Designing an antibody Fv against a KH domain

How can an antibody grip a surface rich in lysine and arginine? These side chains are long, flexible and well hydrated, so a binder that covers them must make up for the water they lose. That is the problem posed by this site, which spans helix, loop and strand on the KH domain of K homology domain-containing protein 4 from Mycosarcoma maydis.

Target sequence: FEVRFQIELANEHREFISGKKNGKVNKVMKQCGVRIKFETFNDYNFLIDVSGNDRNGVLQGLGLLQEELP

Starting Fv: VH: QVELVQSGAEVKKPGESLKISCKGSGYTFRRYLIGWVRQAPGKGLEWMGEIDPKKLDIEYSPSFQGQVTISADKSISTAYLQWSSLKASDTAMYYCARSAWSATYFDYWGQGTLVTVSS VL: DIALTQPASVSGSPGQSITISCTGTSSDLGDGIYVSWYQQHPGKAPKLMIYEDDMRPSGVSNRFSGSKSGNTASLTISGLQAEDEADYYCSSFDHDNKIFVFGGGTKLTVL

Predicted starting complex, target first:
């Protein structure tokens, strides 16, 4: 089974979490073995979809992304 | 309707200077990077470098460092590529392309500017 | 240096499916490195067909699909049509050297 988590965040955080040239997301995906997808939701918020085959990897990925929040 | 409109084709002689332009419209210009891509006749695509129009930070491919100057004027939503002294080997099609600051792909491309350098 | 290797050419008949490969090292195309694909008709600007390995921009036919496994990305075109005849480029960003890299390109011929 694939493990998947989705969280909704304010659009103002999107670039800060992603980093220039997707560099922060690139590092998290490599470290945790997960796929991360940013989805447009509305004018105020976006969605982050974190998925993988390893529950621990997905949870670690979420934790690392949360550390980038101000 | 995002659009990147480039300046027209140029025919030049070796040693001449040239500055070509790329004007963005239909979006907030300072929020996107503008990259320059060269395509020599019959050849593939080569990334030359890019500029962040907000901070005026410039990155050059090592292959083009010192060969060209990339610049921008955000007050008129325009990026530039320029040579101080053209060579025959600069004959190519030159594209500008836009990338969101956080993206690793080019979502919109200019129509291209053909530069021909011959004696 | 990043190097993205593509076959020089591929061909197929109308209605068939074809796949164009793009191969790099683990640092060029491995886990966590997104690939994009561009279509270029003669004399025209490149057009983004696939981004982030497998996402299609609005207005791109679902006949185009992307995938990545290990250090190889693939662009698959199903239901091949004459207008698909073009050059195709893969691309990625080298995070270590902060450069954008294109593959050498693949000429697709529809026979």
């Amino acid at each position: 089974f694939e493990v998947r988590f989705q969280i909704e965040l304010a659009n103002e955080h999107r670039e800060f979490i992603s980093g220039k040239k997707n560099g922060k997301v690139n590092k998290v995906m490599k470290q945790c073995g997960v796929r991360i997808k940013f989805e447009t939701f509305n004018d105020y918020n976006f969605l982050i979809d974190v998925s993988g085959n390893d529950r621990n990897g997905v949870l670690q990925g979420l934790g690392l992304l949360q550390e980038e929040l101000p | 309707q995002v659009e990147l409109v480039q300046s027209g084709a140029e025919v030049k002689k070796p040693g001449e200077s040239l500055k070509i332009s790329c004007k963005g419209s239909g979006y907030t210009f300072r929020r996107y990077l503008i990259g320059w891509v060269r395509q020599a006749p019959g050849k593939g695509l080569e990334w030359m470098g890019e500029i962040d129009p907000k901070k005026l930070d410039i990155e050059y491919s090592p292959s083009f460092q010192g060969q060209v100057t990339i610049s921008a004027d955000k007050s008129i939503s325009t990026a530039y590529l320029q040579w101080s002294s053209l060579k025959a080997s600069d004959t190519a099609m030159y594209y500008c392309a836009r990338s969101a600051w956080s993206a690793t792909y080019f979502d919109y491309w200019g129509q291209g500017t053909l530069v021909t350098v011959s004696s | 240096d990043i190097a993205l290797t593509q076959p020089a050419s591929v061909s197929g008949s109308p209605g068939q499916s074809i796949t164009i490969s793009c191969t790099g090292t683990s640092s060029d195309l491995g886990d966590g490195i997104y690939v994009s694909w561009y279509q270029q008709h003669p004399g025209k600007a490149p057009k983004l067909m696939i981004y982030e390995d497998d996402m299609r921009p609005s207005g791109v036919s679902n006949r185009f699909s992307g995938s990545k496994s290990g250090n190889t990305a693939s662009l698959t075109i199903s239901g091949l049509q004459a207008e698909d005849e073009a050059d195709y480029y893969c691309s990625s960003f080298d995070h270590d050297n902060k450069i954008f890299v294109f593959g050498g390109g693949t000429k697709l011929t529809v026979l």

Antibody residues are marked HC (heavy chain) or LC (light chain) and numbered sequentially along each chain, while unmarked residues belong to the target. Each mutant is made from and compared with the parent, the best design up to that point. All structures and binding outcomes here come from computational prediction, and none is measured.

1. What does HC S99->D / HC A103->Y do? Result: Predicted affinity decreases sharply. Both original residues only graze K21, and the mutant cannot be placed reliably on the target. Space beside this lysine may be limited, but neither mutation can be blamed alone. The starting design remains the parent.

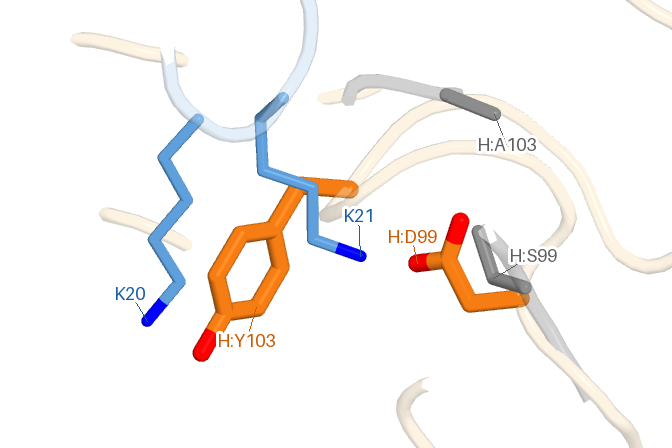
HC S99->D / HC A103->Y is overlaid on the parent's pose, with old side chains gray, new ones orange and target K20 and K21 blue. Only one of the repeated predictions is pictured each time, with dashes for its possible hydrogen bonds; the description keeps to bonds found in a majority of the models.

2. How does HC E50->Y / LC H95->S fare? Result: Predicted binding is greatly reduced, and the parent stays. In the parent, HC E50 forms a salt bridge with K21 and LC H95 rests against N26. The mutant has no dependable pose, but removing the lysine's countercharge is a plausible cause.

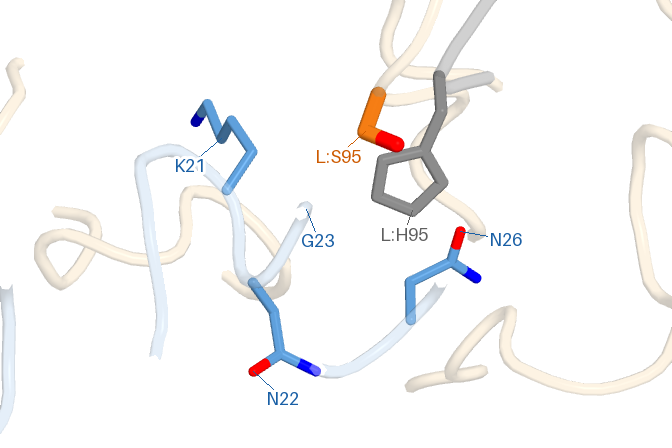
LC H95->S is overlaid on the parent's pose near target K21, N22, G23 and N26.

3. What about HC E50->W / LC D54->T? Result: The predicted effect is strongly negative, so neither is kept. The binding mode is again uncertain. LC D54 has no stable target contact in this parent, which points suspicion at HC E50: an aromatic ring cannot neutralize K21 as a carboxylate does.

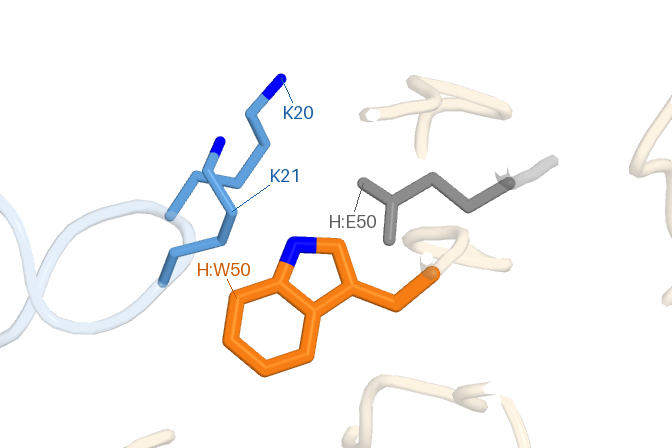
HC E50->W is shown with target K20 and K21.

4. What follows from HC S102->Y / LC G32->S? Result: Predicted affinity increases, and this mutant becomes the parent. HC Y102 keeps the backbone hydrogen bond with N22 and lays its ring against R14 and S18. LC S32 keeps its backbone bond to N26 and adds contact with M29, while LC E52 gains a salt bridge with R14. Added packing around intact backbone bonds probably helps, though each mutation's share is unknown.

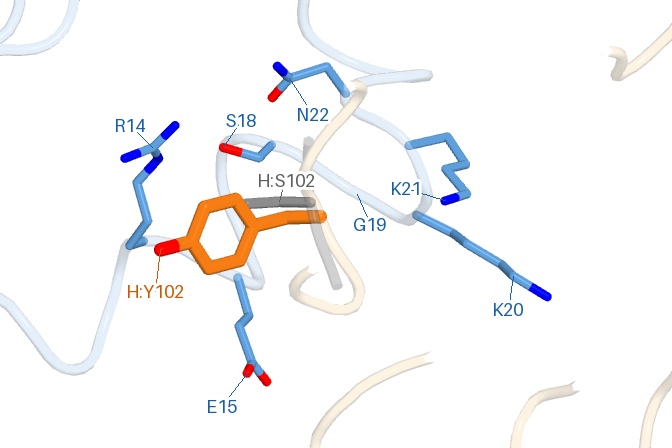
HC S102->Y is shown with target residues including R14, S18 and N22.

5. How does HC Y102->L / HC T104->E compare? Result: The modelled interaction gets much weaker, and the parent stands. The pair removes the ring lying on R14 and S18 and replaces a threonine that touches K21. Without a trustworthy pose, contacts cannot show which matters.

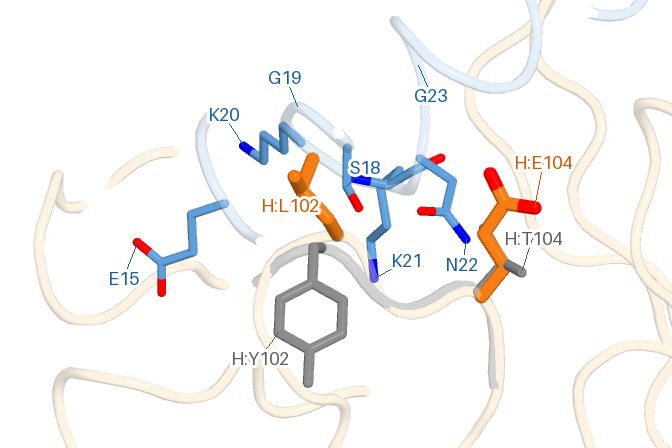
HC Y102->L / HC T104->E is overlaid on the parent's pose near target S18, K21 and N22.

6. What is the effect of HC W101->E / LC F93->Y? Result: Predicted binding is essentially unchanged, so the parent is retained. HC E101 gives up the tryptophan's packing on E15, G19 and K20 and sits near the like charge of E15, yet keeps the backbone bond with K21. LC Y93 still lies against K21. The backbone may matter more than the side chain at HC 101, unless the mutations offset each other.

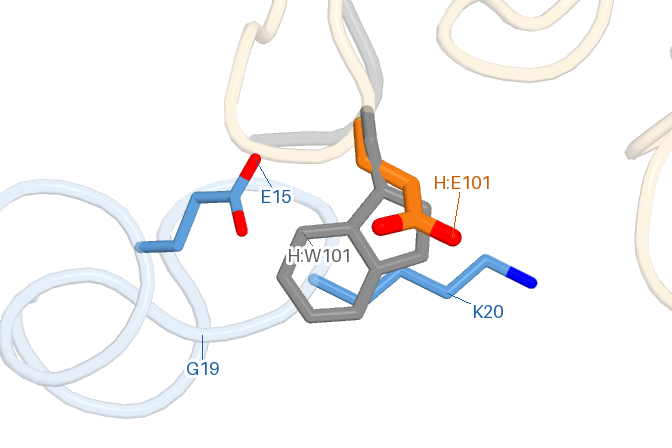
HC W101->E is shown with target E15, G19 and K20.

7. What happens with HC Y102->H / LC D53->S? Result: The pair is predicted to weaken binding and is dropped. HC H102 holds the backbone bond with N22 but no longer covers R14 and S18. The LC E52 salt bridge with R14 and the LC Y34 contact with N22 also disappear. LC 53 makes no lasting contact in either form, so losing the tyrosine is the likelier cause.

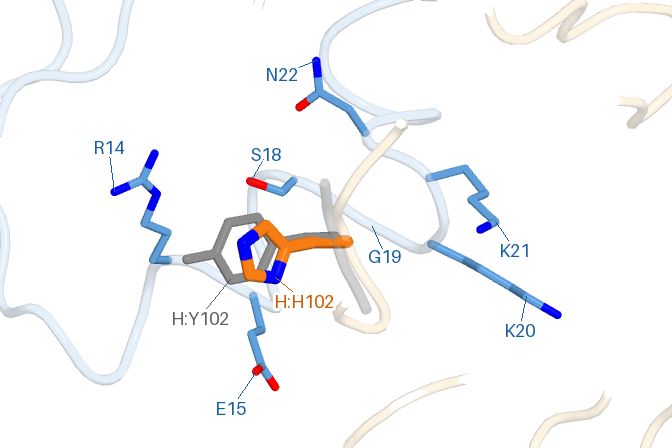
HC Y102->H is shown with target residues including R14, S18 and N22.

8. Where does LC D54->L / LC F93->M lead? Result: Predicted affinity is about the same, and the parent stays. LC L54 trades a salt bridge with K37 for packing on that lysine. LC M93 meets K21 as the phenylalanine does, and HC L33 also gains contact there. Nonpolar contact along a lysine's carbon chain seems a workable substitute here.

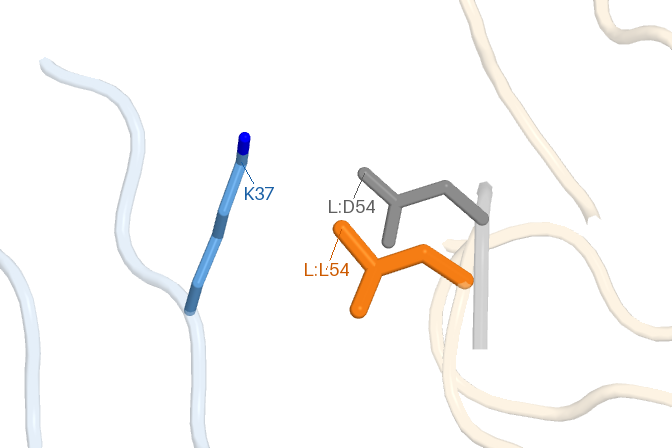
LC D54->L is shown beside target K37.

9. What does LC M55->N / LC K98->E do? Result: Predicted binding is improved, and both mutations carry forward. Whereas LC M55 only brushes K37 and F38, the asparagine hydrogen-bonds to the backbone of F38 in a target strand. LC 98 has no persistent contact before or after, although its charge reversal could suit this basic site from a distance.

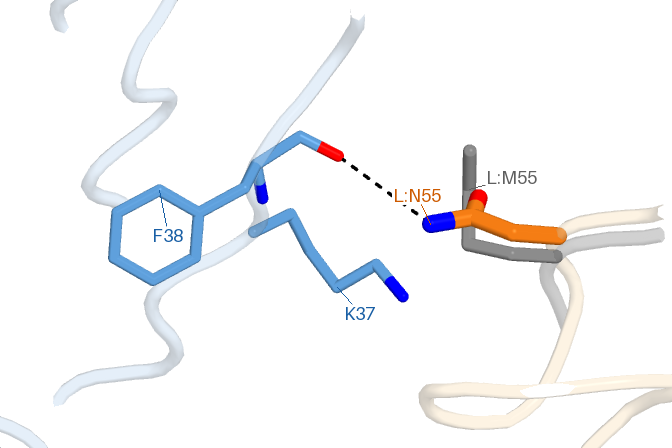
LC M55->N is shown with target K37 and F38.

10. How does HC T104->Q / LC D31->E fare? Result: Predicted affinity decreases, and the parent is kept. HC Q104 adds a hydrogen bond to the K21 backbone and contact with N22. However, LC E31 loosens the aspartate's contact with R35, and hydrogen bonds from HC S99 to K21 and from the LC E52 backbone to K37 vanish. These losses apparently outweigh the gains.

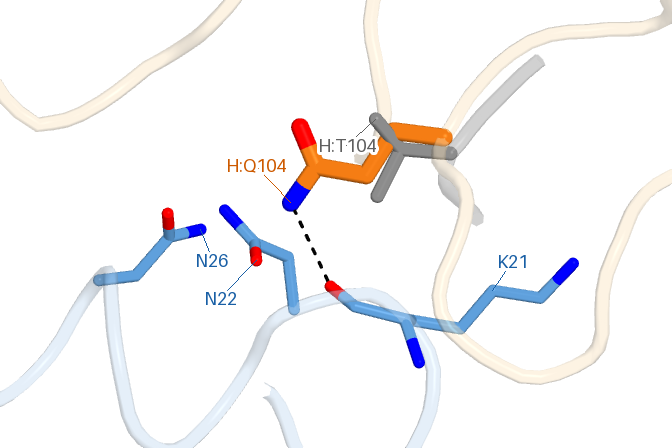
HC T104->Q is shown with target K21, N22 and N26.

11. What about LC S32->D / LC F93->Q? Result: The predicted effect is strongly negative, and the mutant is set aside. LC D32 gains a salt bridge with K30 but loses the backbone bond to N26. LC Q93 hydrogen-bonds to K21, while LC F100 loses its packing there. The new polar contacts may not repay the cost of dehydrating these groups and disturbing the fit.

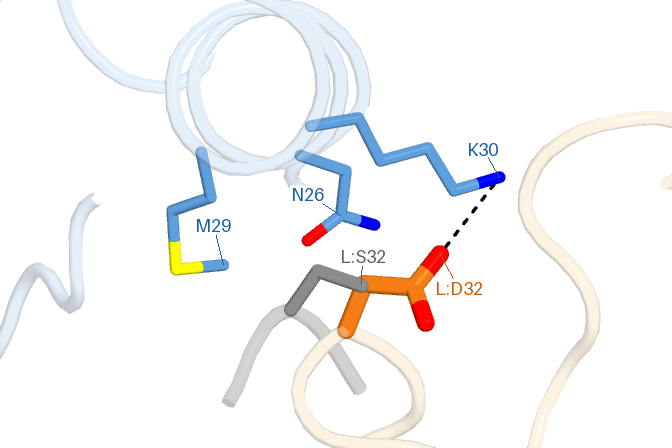
LC S32->D is shown with target N26, M29 and K30.

12. What comes of combining HC W101->E / HC Y102->H? Result: The modelled interaction gets weaker, so the parent remains. The backbone bonds survive, and HC H102 touches R14 and S18 and hydrogen-bonds to E15. HC E101, however, sheds packing and brings its negative charge near E15. Together with mutant 7, this suggests that histidine is a poorer fit than tyrosine, though neither mutant isolates it.

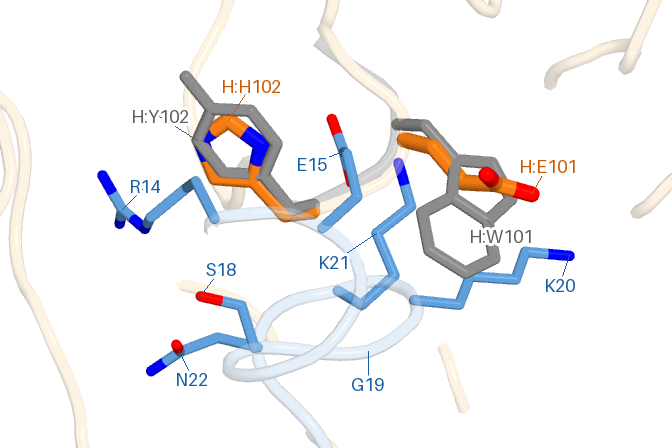
HC W101->E / HC Y102->H is shown with target residues including R14, E15, S18 and K20.

13. How does HC L33->E / HC T104->Y compare? Result: Predicted binding is greatly reduced, and neither mutation is kept. HC E33 turns a glancing contact with K21 into a salt bridge. HC Y104 packs against N22 instead of K21, and LC Y34 loses its own contact with N22. The bulky ring may crowd this spot, or another acid near HC E50 may be costly.

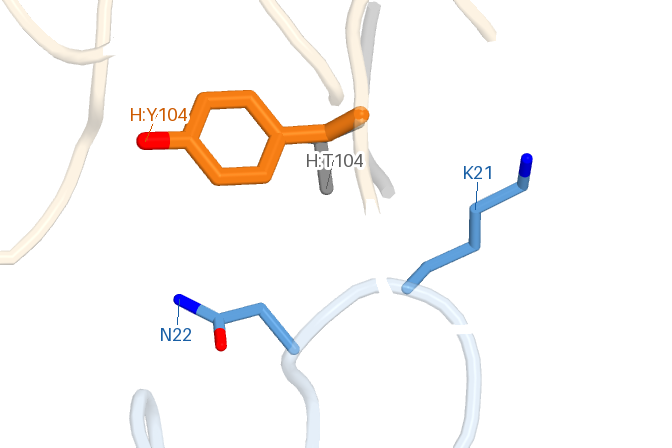
HC T104->Y is shown with target K21 and N22.

14. What happens with LC H95->T / LC F100->N? Result: The pair is predicted to strengthen binding, giving a new parent. LC N100 replaces ring packing on K21 with a hydrogen bond, HC L33 closes against that lysine, and LC S32 adds a bond to N26. These gains seem to outweigh the lost bonds from LC H95 and HC S99 to K21, even though LC T95 only skims N26 and K30.

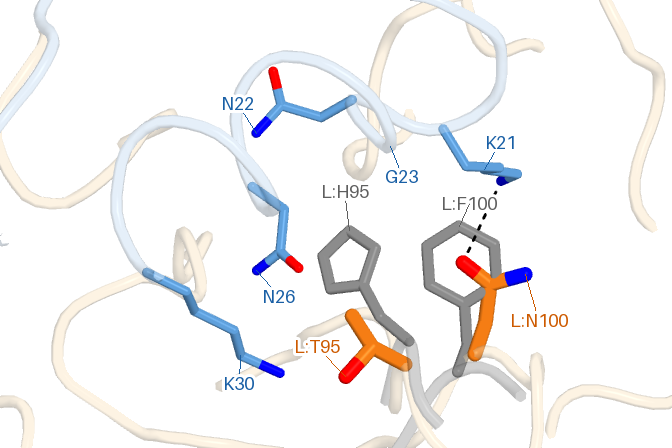
LC H95->T / LC F100->N is shown with target residues including K21, N26 and K30.

15. What is the effect of LC S32->Q / LC N100->W? Result: Predicted affinity decreases steeply, and the parent stands. LC Q32 touches M29 and K30 but loses the serine's hydrogen bonding to N26. LC W100 presses on K21 without the asparagine's hydrogen bond, and HC L33 loses contact there. Either side chain may be too large for its place.

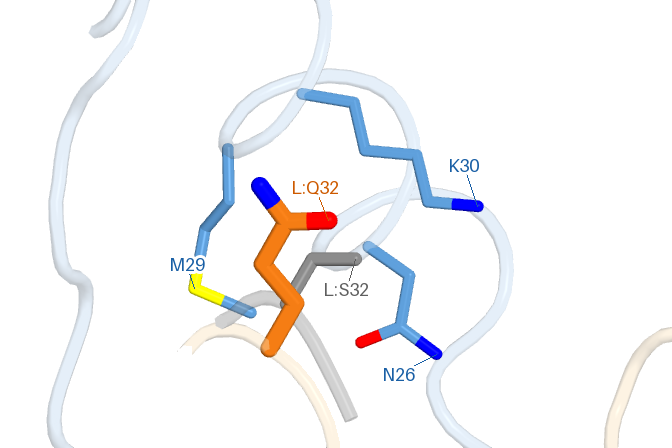
LC S32->Q is shown with target N26, M29 and K30.

16. What does HC A103->L / HC T104->E do? Result: The modelled interaction gets stronger, and both mutations are kept. HC E104 maintains packing on K21 and hydrogen-bonds to N22, while HC L103 makes only light contact. Elsewhere, HC E59 gains a salt bridge with K20 and HC W101 a hydrogen bond to E15, as LC S32 exchanges a bond to N26 for contact with K30. Mutant 5 also carries HC E104, so its predicted loss probably reflects HC L102 or the different background.

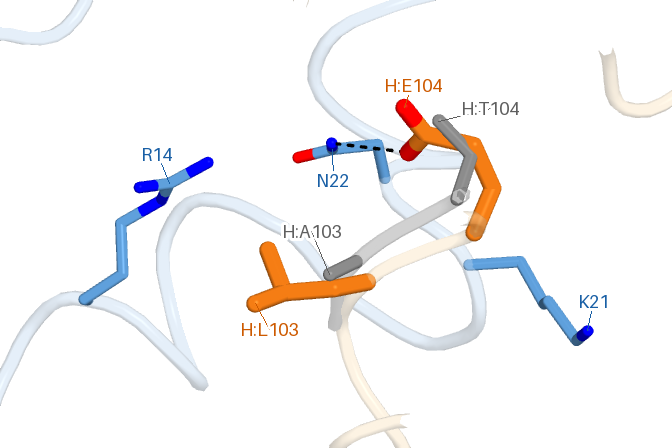
HC A103->L / HC T104->E is shown with target R14, K21 and N22.

Which design is best overall? It is mutant 16, which also carries the mutations of mutants 4, 9 and 14. Its predicted binding is far stronger than that of the starting Fv, and its interface is modelled with confidence.

Final Fv: VH: QVELVQSGAEVKKPGESLKISCKGSGYTFRRYLIGWVRQAPGKGLEWMGEIDPKKLDIEYSPSFQGQVTISADKSISTAYLQWSSLKASDTAMYYCARSAWYLEYFDYWGQGTLVTVSS VL: DIALTQPASVSGSPGQSITISCTGTSSDLGDSIYVSWYQQHPGKAPKLMIYEDDNRPSGVSNRFSGSKSGNTASLTISGLQAEDEADYYCSSFDTDNEINVFGGGTKLTVL

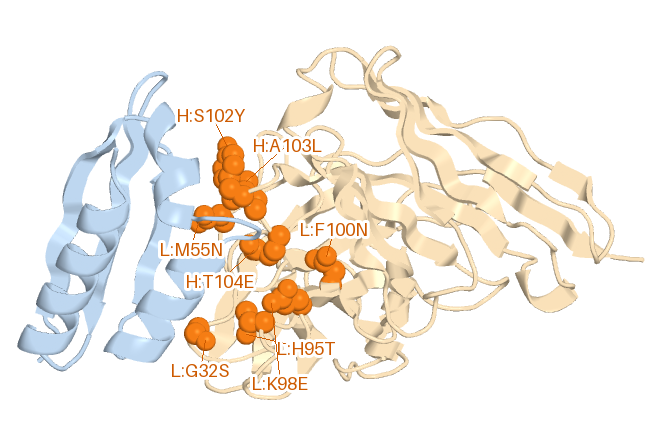
The final complex shows the target in pale blue, the binder in pale orange and side chains that differ from the start as orange spheres.

What does this target want from a binder? The predictions favor a mixed pocket around the loop residue K21: an acid at HC 50, a small hydrogen-bonding amide at LC 100, and an aromatic or nonpolar side chain at LC 93. Glutamate at HC 104 lines this pocket and reaches N22. The backbone at HC 101 and HC 102 pairs with the same loop, and tyrosine is preferred at HC 102 to cover R14 and S18 on the helix.

Around this core, the predictions favor acids facing basic residues, with HC E59 at K20, LC E52 at R14 and LC D54 at K37, though the last appears replaceable by leucine. HC R31 pairs with E15, LC Y34 and LC N55 bond to the strand backbone at I36 and F38, and a small serine at LC 32 fits against M29 and K30.

Judging from paired mutations, the predictions disfavor aromatics at HC 50, leucine or histidine at HC 102, aspartate or glutamine at LC 32, tyrosine at HC 103 or HC 104, and tryptophan at LC 100. An added salt bridge or hydrogen bond does not ensure higher predicted affinity, so weigh each against the contacts it displaces.